The binder covers a patch of strands, a neighbouring loop and one side of a helix on its target, a HicA family toxin of a type II toxin-antitoxin system from Methanomicrobiales. All structures and binding effects here are computed, and none has been measured.

Target sequence: MKLPRITGEKVISALKKAGFEVVGIRGSHHYLHHPRRGAIVTVPVHSKKTLAPKTLQAILLQAGISPEEFQALL

Starting binder, a nanobody (VHH): EVQLVESGGGLVQPGRSLTLSCAASGFTDDLPLMGWYRQAPGKQRELVAAIADDITVYADSVKGRFTISRDNAKNSIYLQMNSLRPEDTALYYCAALETTPDDQKFYWGQGTQVTVSS

Numbering runs sequentially along each chain, not by an antibody scheme. At the start, binder Leu33 in CDR1, Leu47 in the framework and Ala50, Ala52, Ile55 and Val57 in CDR2 cover the strands around target Val23, Tyr31 and Ile40. CDR3 reaches from target Thr42 and Pro44 to the helix carrying Lys54, Thr55 and Gln62.

In step 1, Asp53Gly leaves the predicted hold on the target about as it was. Binder Asp53 rests against target Arg26, whereas glycine hardly reaches it, so that contact seems to contribute little here. The starting design remains the running best.

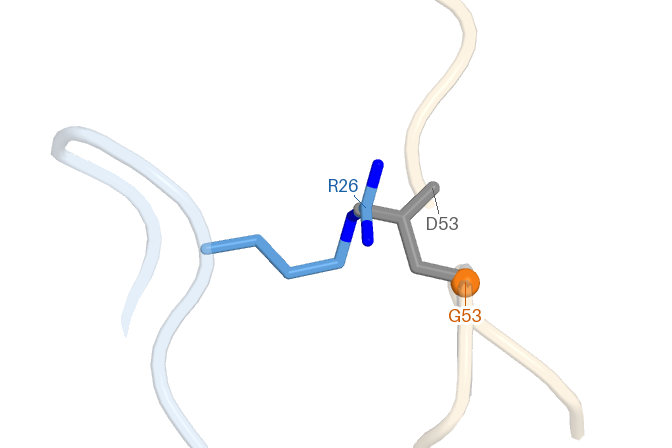
Asp53Gly beside target Arg26, with the old side chain in gray, the new residue in orange and the target in blue. Only one of the repeated predictions is pictured each time, with dashes for its possible hydrogen bonds; the text follows the consensus of the predictions, so the two can differ.

In step 2, Asp54Tyr is roughly neutral for predicted binding. Binder Asp54 forms a salt bridge with target Arg26. Tyrosine finds no lasting partner, and binder Ile55 also loses touch with that arginine. The charge pair appears dispensable, as exposed salt bridges often are. The edit is not kept.

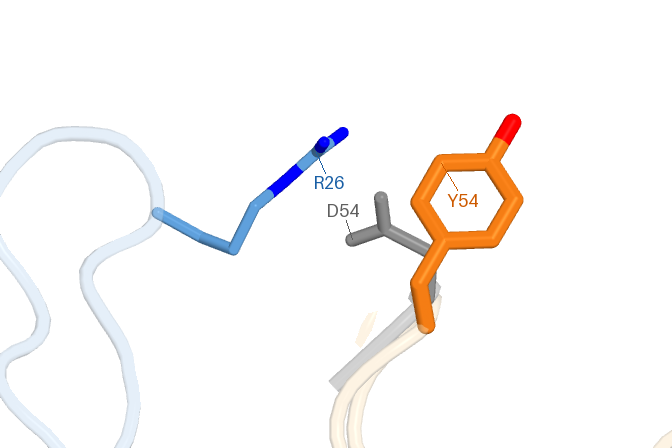
Asp54Tyr beside target Arg26.

With Leu97His, Thr99Ser, Pro101Val and Asp102Met in step 3, the binder is expected to hold the target about as firmly. In CDR3, His97 hydrogen-bonds to target Thr42, which leucine only grazes. Ser99 gives up target Pro44, Val101 adds target Leu51, and Met102 keeps the backbone hydrogen bond to target Thr55. The separate effects are unknown, and none of these edits is carried forward.

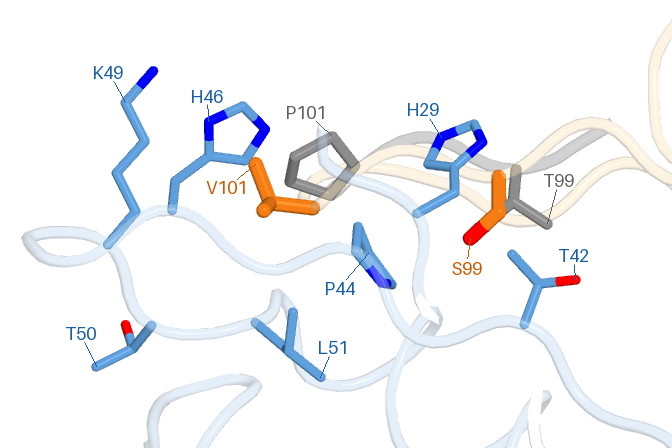
Pro101Val and Thr99Ser among target His29, Thr42, Pro44, His46 and Leu51.

In step 4, Asp103Tyr leaves the modelled hold essentially unchanged. This CDR3 position stops leaning on target Lys54 but retains its hydrogen bond to target Thr55. That bond comes from the binder's backbone, so it can survive a change of side chain. The starting design stays.

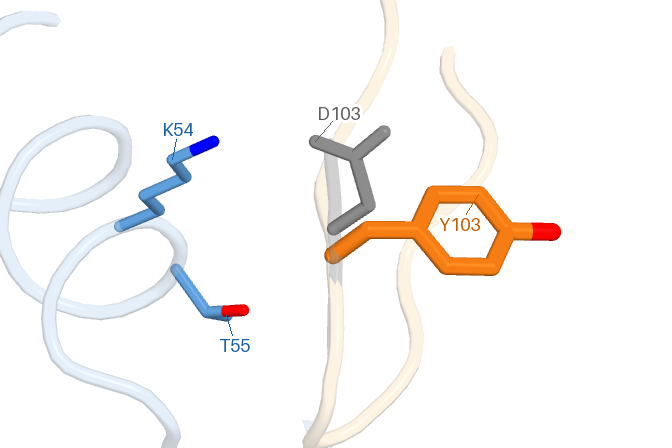
Asp103Tyr beside target Lys54 and Thr55.

In step 5, Phe106Arg is beneficial for predicted binding. Both the old and the new CDR3 side chain lie against Gln62 on the target helix, so the contact alone does not explain the gain. A flexible polar group may suit the glutamine better than an aromatic ring does. This design becomes the running best.

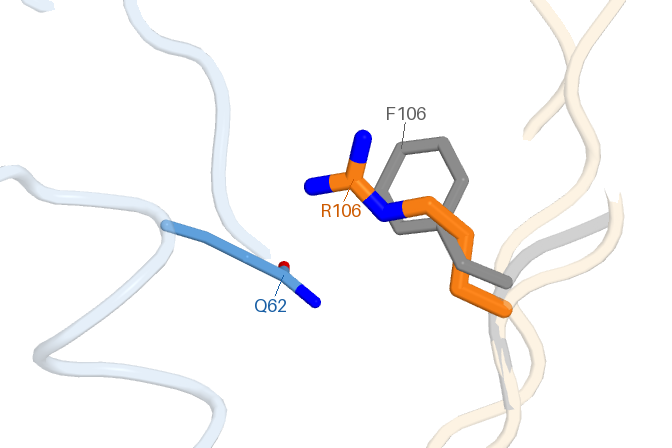
Phe106Arg beside target Gln62.

With Thr99Tyr in step 6, the binder is predicted to hold the target less firmly. Binder Thr99 sits against target Thr42 and Pro44, and its backbone hydrogen-bonds to target His29. Tyrosine keeps only Thr42 of these and extends to target Ala58 and Ile59. Binder Asp102 loses its backbone bond to target Thr55, and binder Asp103 loses a salt bridge that it makes with target Lys54 in the running best. The large ring probably displaces CDR3, and the edit is dropped.

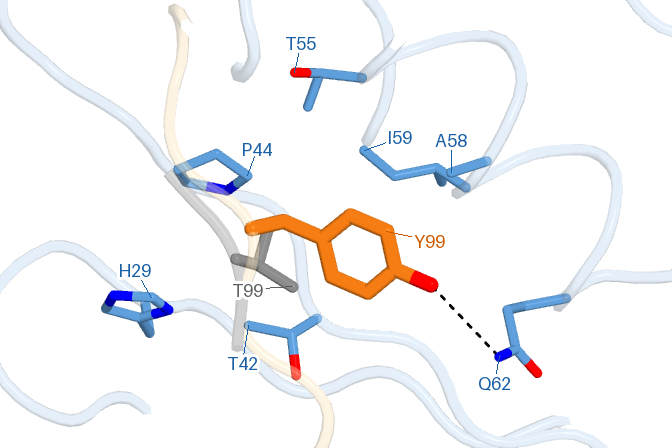
Thr99Tyr among target His29, Thr42, Pro44, Ala58 and Ile59.

In step 7, Asp53Gly, now alongside Arg106, leaves the computed hold tighter than that of the running best. As in step 1, the position gives up nearly all contact with target Arg26, so the contacts do not account for the different outcome. The value of an edit can depend on the design that receives it. Gly53 is carried forward.

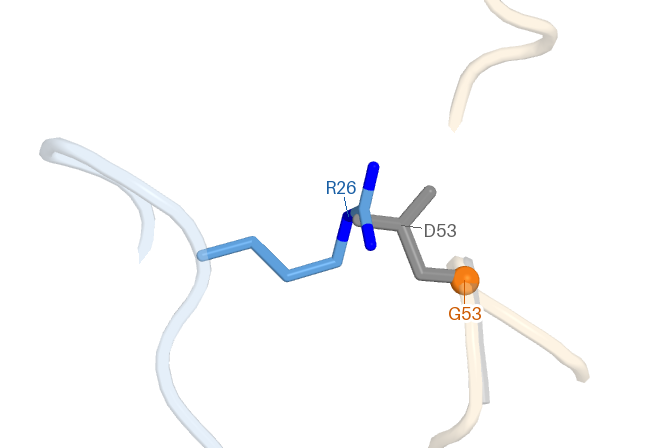
Asp53Gly beside target Arg26.

In step 8, Asp103Gly is detrimental to predicted binding. Glycine keeps the backbone bond to target Thr55 but forfeits the contact and salt bridge with target Lys54. Hydrogen bonds from binder Asp102 to target Thr55 and from binder Gln104 to the backbone of target Thr42 also disappear. Since tyrosine is tolerated here in the starting design, added loop flexibility may matter as well as lost charge. Asp103 stays.

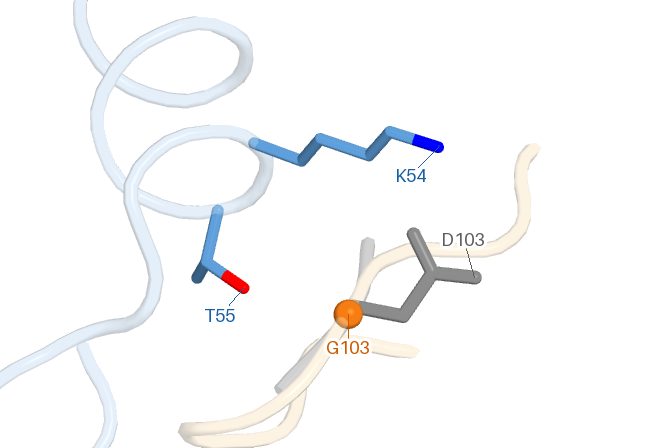
Asp103Gly beside target Lys54 and Thr55.

With Pro101Ile in step 9, the modelled binder holds the target about as firmly. Isoleucine preserves proline's contacts with target Pro44, His46 and Lys49, along with the backbone bonds to target Ala52 and Thr55. It adds target Leu51, while binder Gln104 loses its bond to target Thr42. The extra hydrophobic contact brings no net gain, and the edit is not kept.

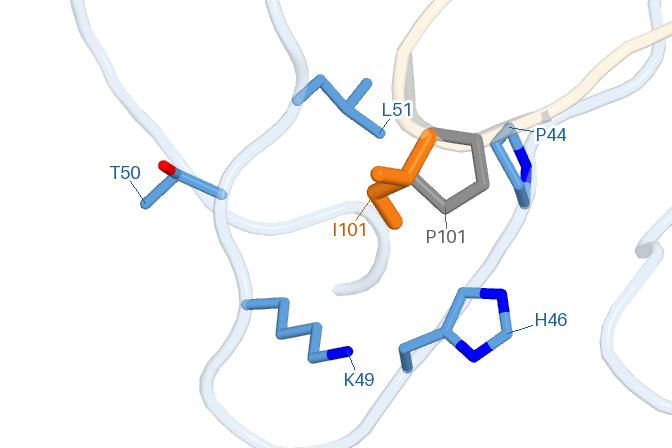
Pro101Ile among target Pro44, His46, Lys49 and Leu51.

In step 10, Pro101Glu is beneficial for computed binding. Glutamate trades all of proline's contacts for a salt bridge with Lys49 in the target loop, and binder Thr99 loses its backbone bond to target His29. Pairing with the lysine's charge plausibly offers something that isoleucine cannot, even though less of the target is touched. Glu101 joins Gly53 and Arg106 in the running best.

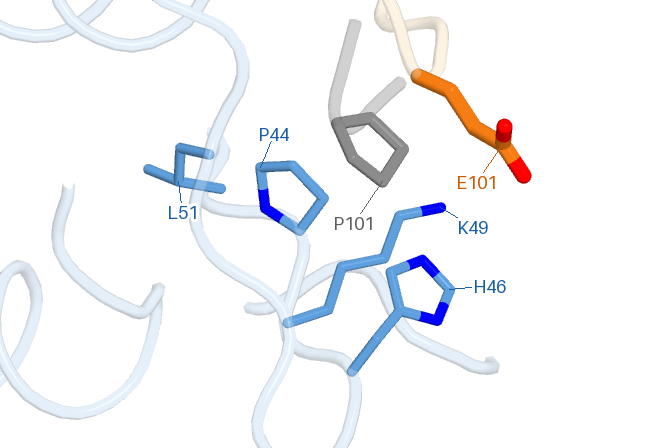
Pro101Glu among target Pro44, His46, Lys49 and Leu51.

With Thr99Val in step 11, the binder is expected to hold the target less firmly. The side chains are nearly the same shape, and both meet target His29, Thr42 and Pro44, so the contacts leave the loss unexplained. Threonine's hydroxyl may suit this partly polar spot in the present design. The running best is unchanged.

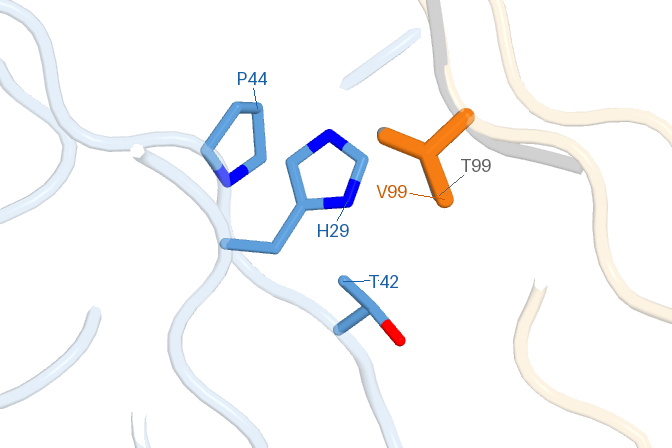
Thr99Val among target His29, Thr42 and Pro44.

In step 12, Gly53Arg leaves the predicted hold looser. Where glycine makes almost no contact, the new arginine lies against target Arg26, bringing positive charges together. Binder Asp54 regains a salt bridge with Arg26, while binder Ile55 loses target Ile25. Repulsion is a likely cause of the decline, and Gly53 stays.

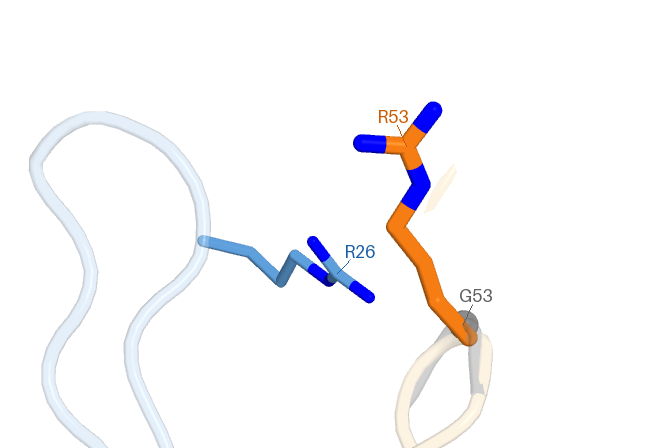
Gly53Arg beside target Arg26.

In step 13, Leu31Gly, Pro32Gly, Thr99Val and Arg106Gln together are strongly beneficial for predicted binding. In CDR1, Leu31 and Pro32 have no stable contact with the target. After the edits, the Gly31 backbone hydrogen-bonds to target Arg26, Gly32 brushes it, and binder Asp29 forms a salt bridge with it. The glycines may let the loop turn toward the arginine.

In CDR3, Val99 keeps only target His29, Gln106 leaves target Gln62, and Gln104 settles against target Thr55. Binder Leu47 gains a backbone-to-backbone bond with target Gly38, while binder Ala50 loses target Ile40 and binder Ile55 loses target Val23 and Arg26. No single edit can be credited. All pass into the running best, including the valine that is unfavorable on its own.

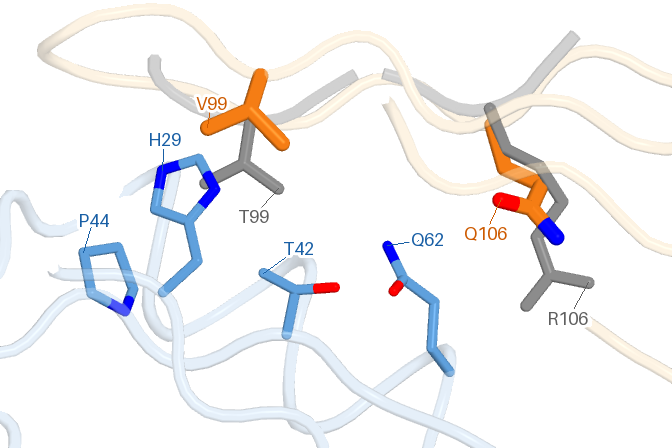
Thr99Val and Arg106Gln with target His29, Thr42, Pro44 and Gln62.

With Leu33Val in step 14, the binder is predicted to hold the target far less firmly. Binder Leu33 spans target Tyr31 and Ile40, but the shorter valine reaches only Tyr31. New contacts from binder Gly31, Leu97 and Val99 to target Tyr31, Gln62 and Thr42, respectively, do not compensate. Leucine's length seems necessary to cover this hydrophobic patch, and it stays.

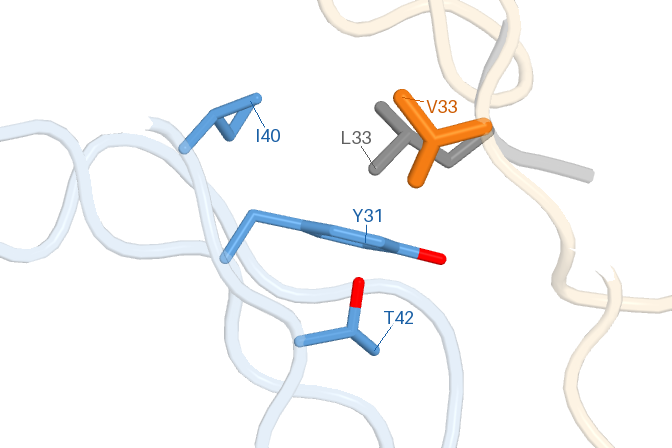
Leu33Val among target Tyr31, Ile40 and Thr42.

In step 15, Gln104Thr leaves the computed hold much looser. Binder Gln104 hydrogen-bonds to the backbone of target Thr42 while touching target Thr55. Threonine meets only the helix, at target Thr55 and Ala58. Among other shifts, binder Asp29 loses its salt bridge to target Arg26 and binder Leu47 its backbone bond to target Gly38. Threonine is probably too short to link helix and strand, and the edit is dropped.

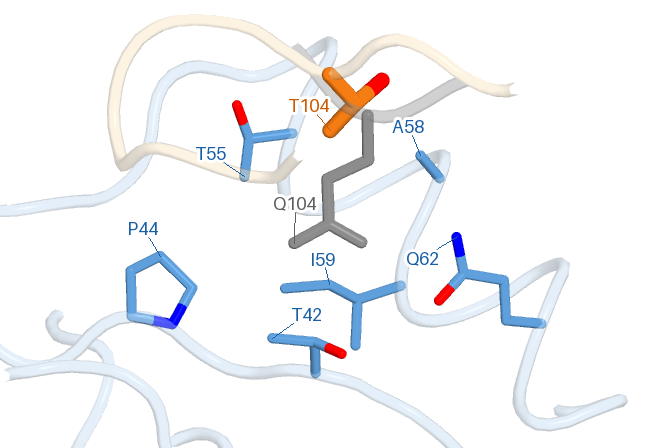
Gln104Thr among target Thr42, Thr55, Ala58 and their neighbours.

In step 16, Gly31Ser is about neutral for predicted binding. Serine only skims target Arg26 and Tyr31. The backbone bond to Arg26 goes, as does the salt bridge from binder Asp29, while binder Ile55 returns to that arginine. These CDR1 bonds therefore seem replaceable, which cautions against crediting them with the gain in step 13. Gly31 stays.

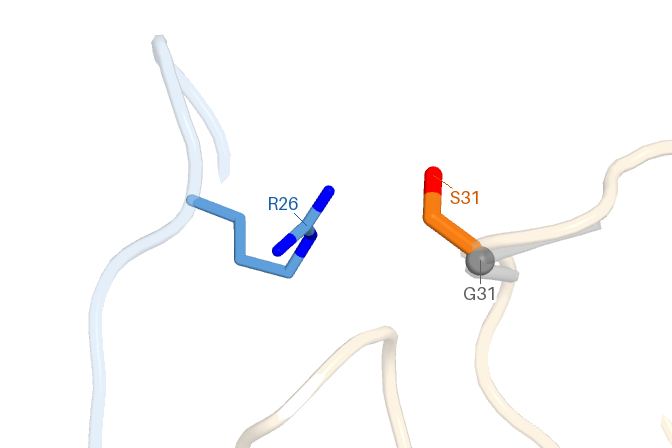
Gly31Ser beside target Arg26.

The overall best is the design from step 13, which differs from the start by Leu31Gly, Pro32Gly, Asp53Gly, Thr99Val, Pro101Glu and Phe106Gln. It is predicted to bind far better than the start, and its interface is modelled with confidence.

Final binder: EVQLVESGGGLVQPGRSLTLSCAASGFTDDGGLMGWYRQAPGKQRELVAAIAGDITVYADSVKGRFTISRDNAKNSIYLQMNSLRPEDTALYYCAALEVTEDDQKQYWGQGTQVTVSS

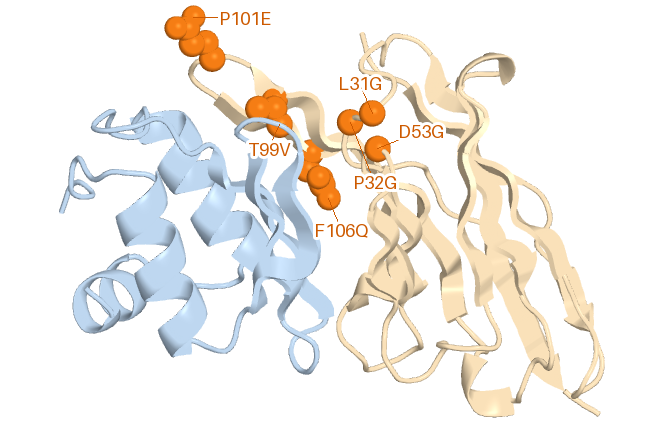
The whole final complex, with the target in pale blue, the binder in pale orange and the side chains that differ from the start as orange spheres.

The predictions favor hydrophobic cover over the target strands. Binder Leu33 spans target Tyr31 and Ile40, with binder Leu47, Ala52, Ile55 and Val57 around the same patch. In CDR3 they favor Gln104, a polar side chain long enough to reach the backbone of target Thr42, and backbone bonds from binder positions 102 and 103 to target Thr55. Glutamate is favored over proline at binder position 101, although its salt bridge to target Lys49 is not among the final design's steady contacts.

Near target Arg26, the predictions favor glycine at binder position 53 and accept glycine or serine at 31, with no particular salt bridge appearing essential. Arginine is preferred to phenylalanine at binder position 106, while Gln106, Val99 and the CDR1 glycines are supported only as a set. The edits predicted to weaken binding, and so to avoid, are a positive charge at binder position 53, a bulky ring or an unaccompanied valine at 99, glycine at 103 and, above all, shorter side chains in place of Leu33 or Gln104.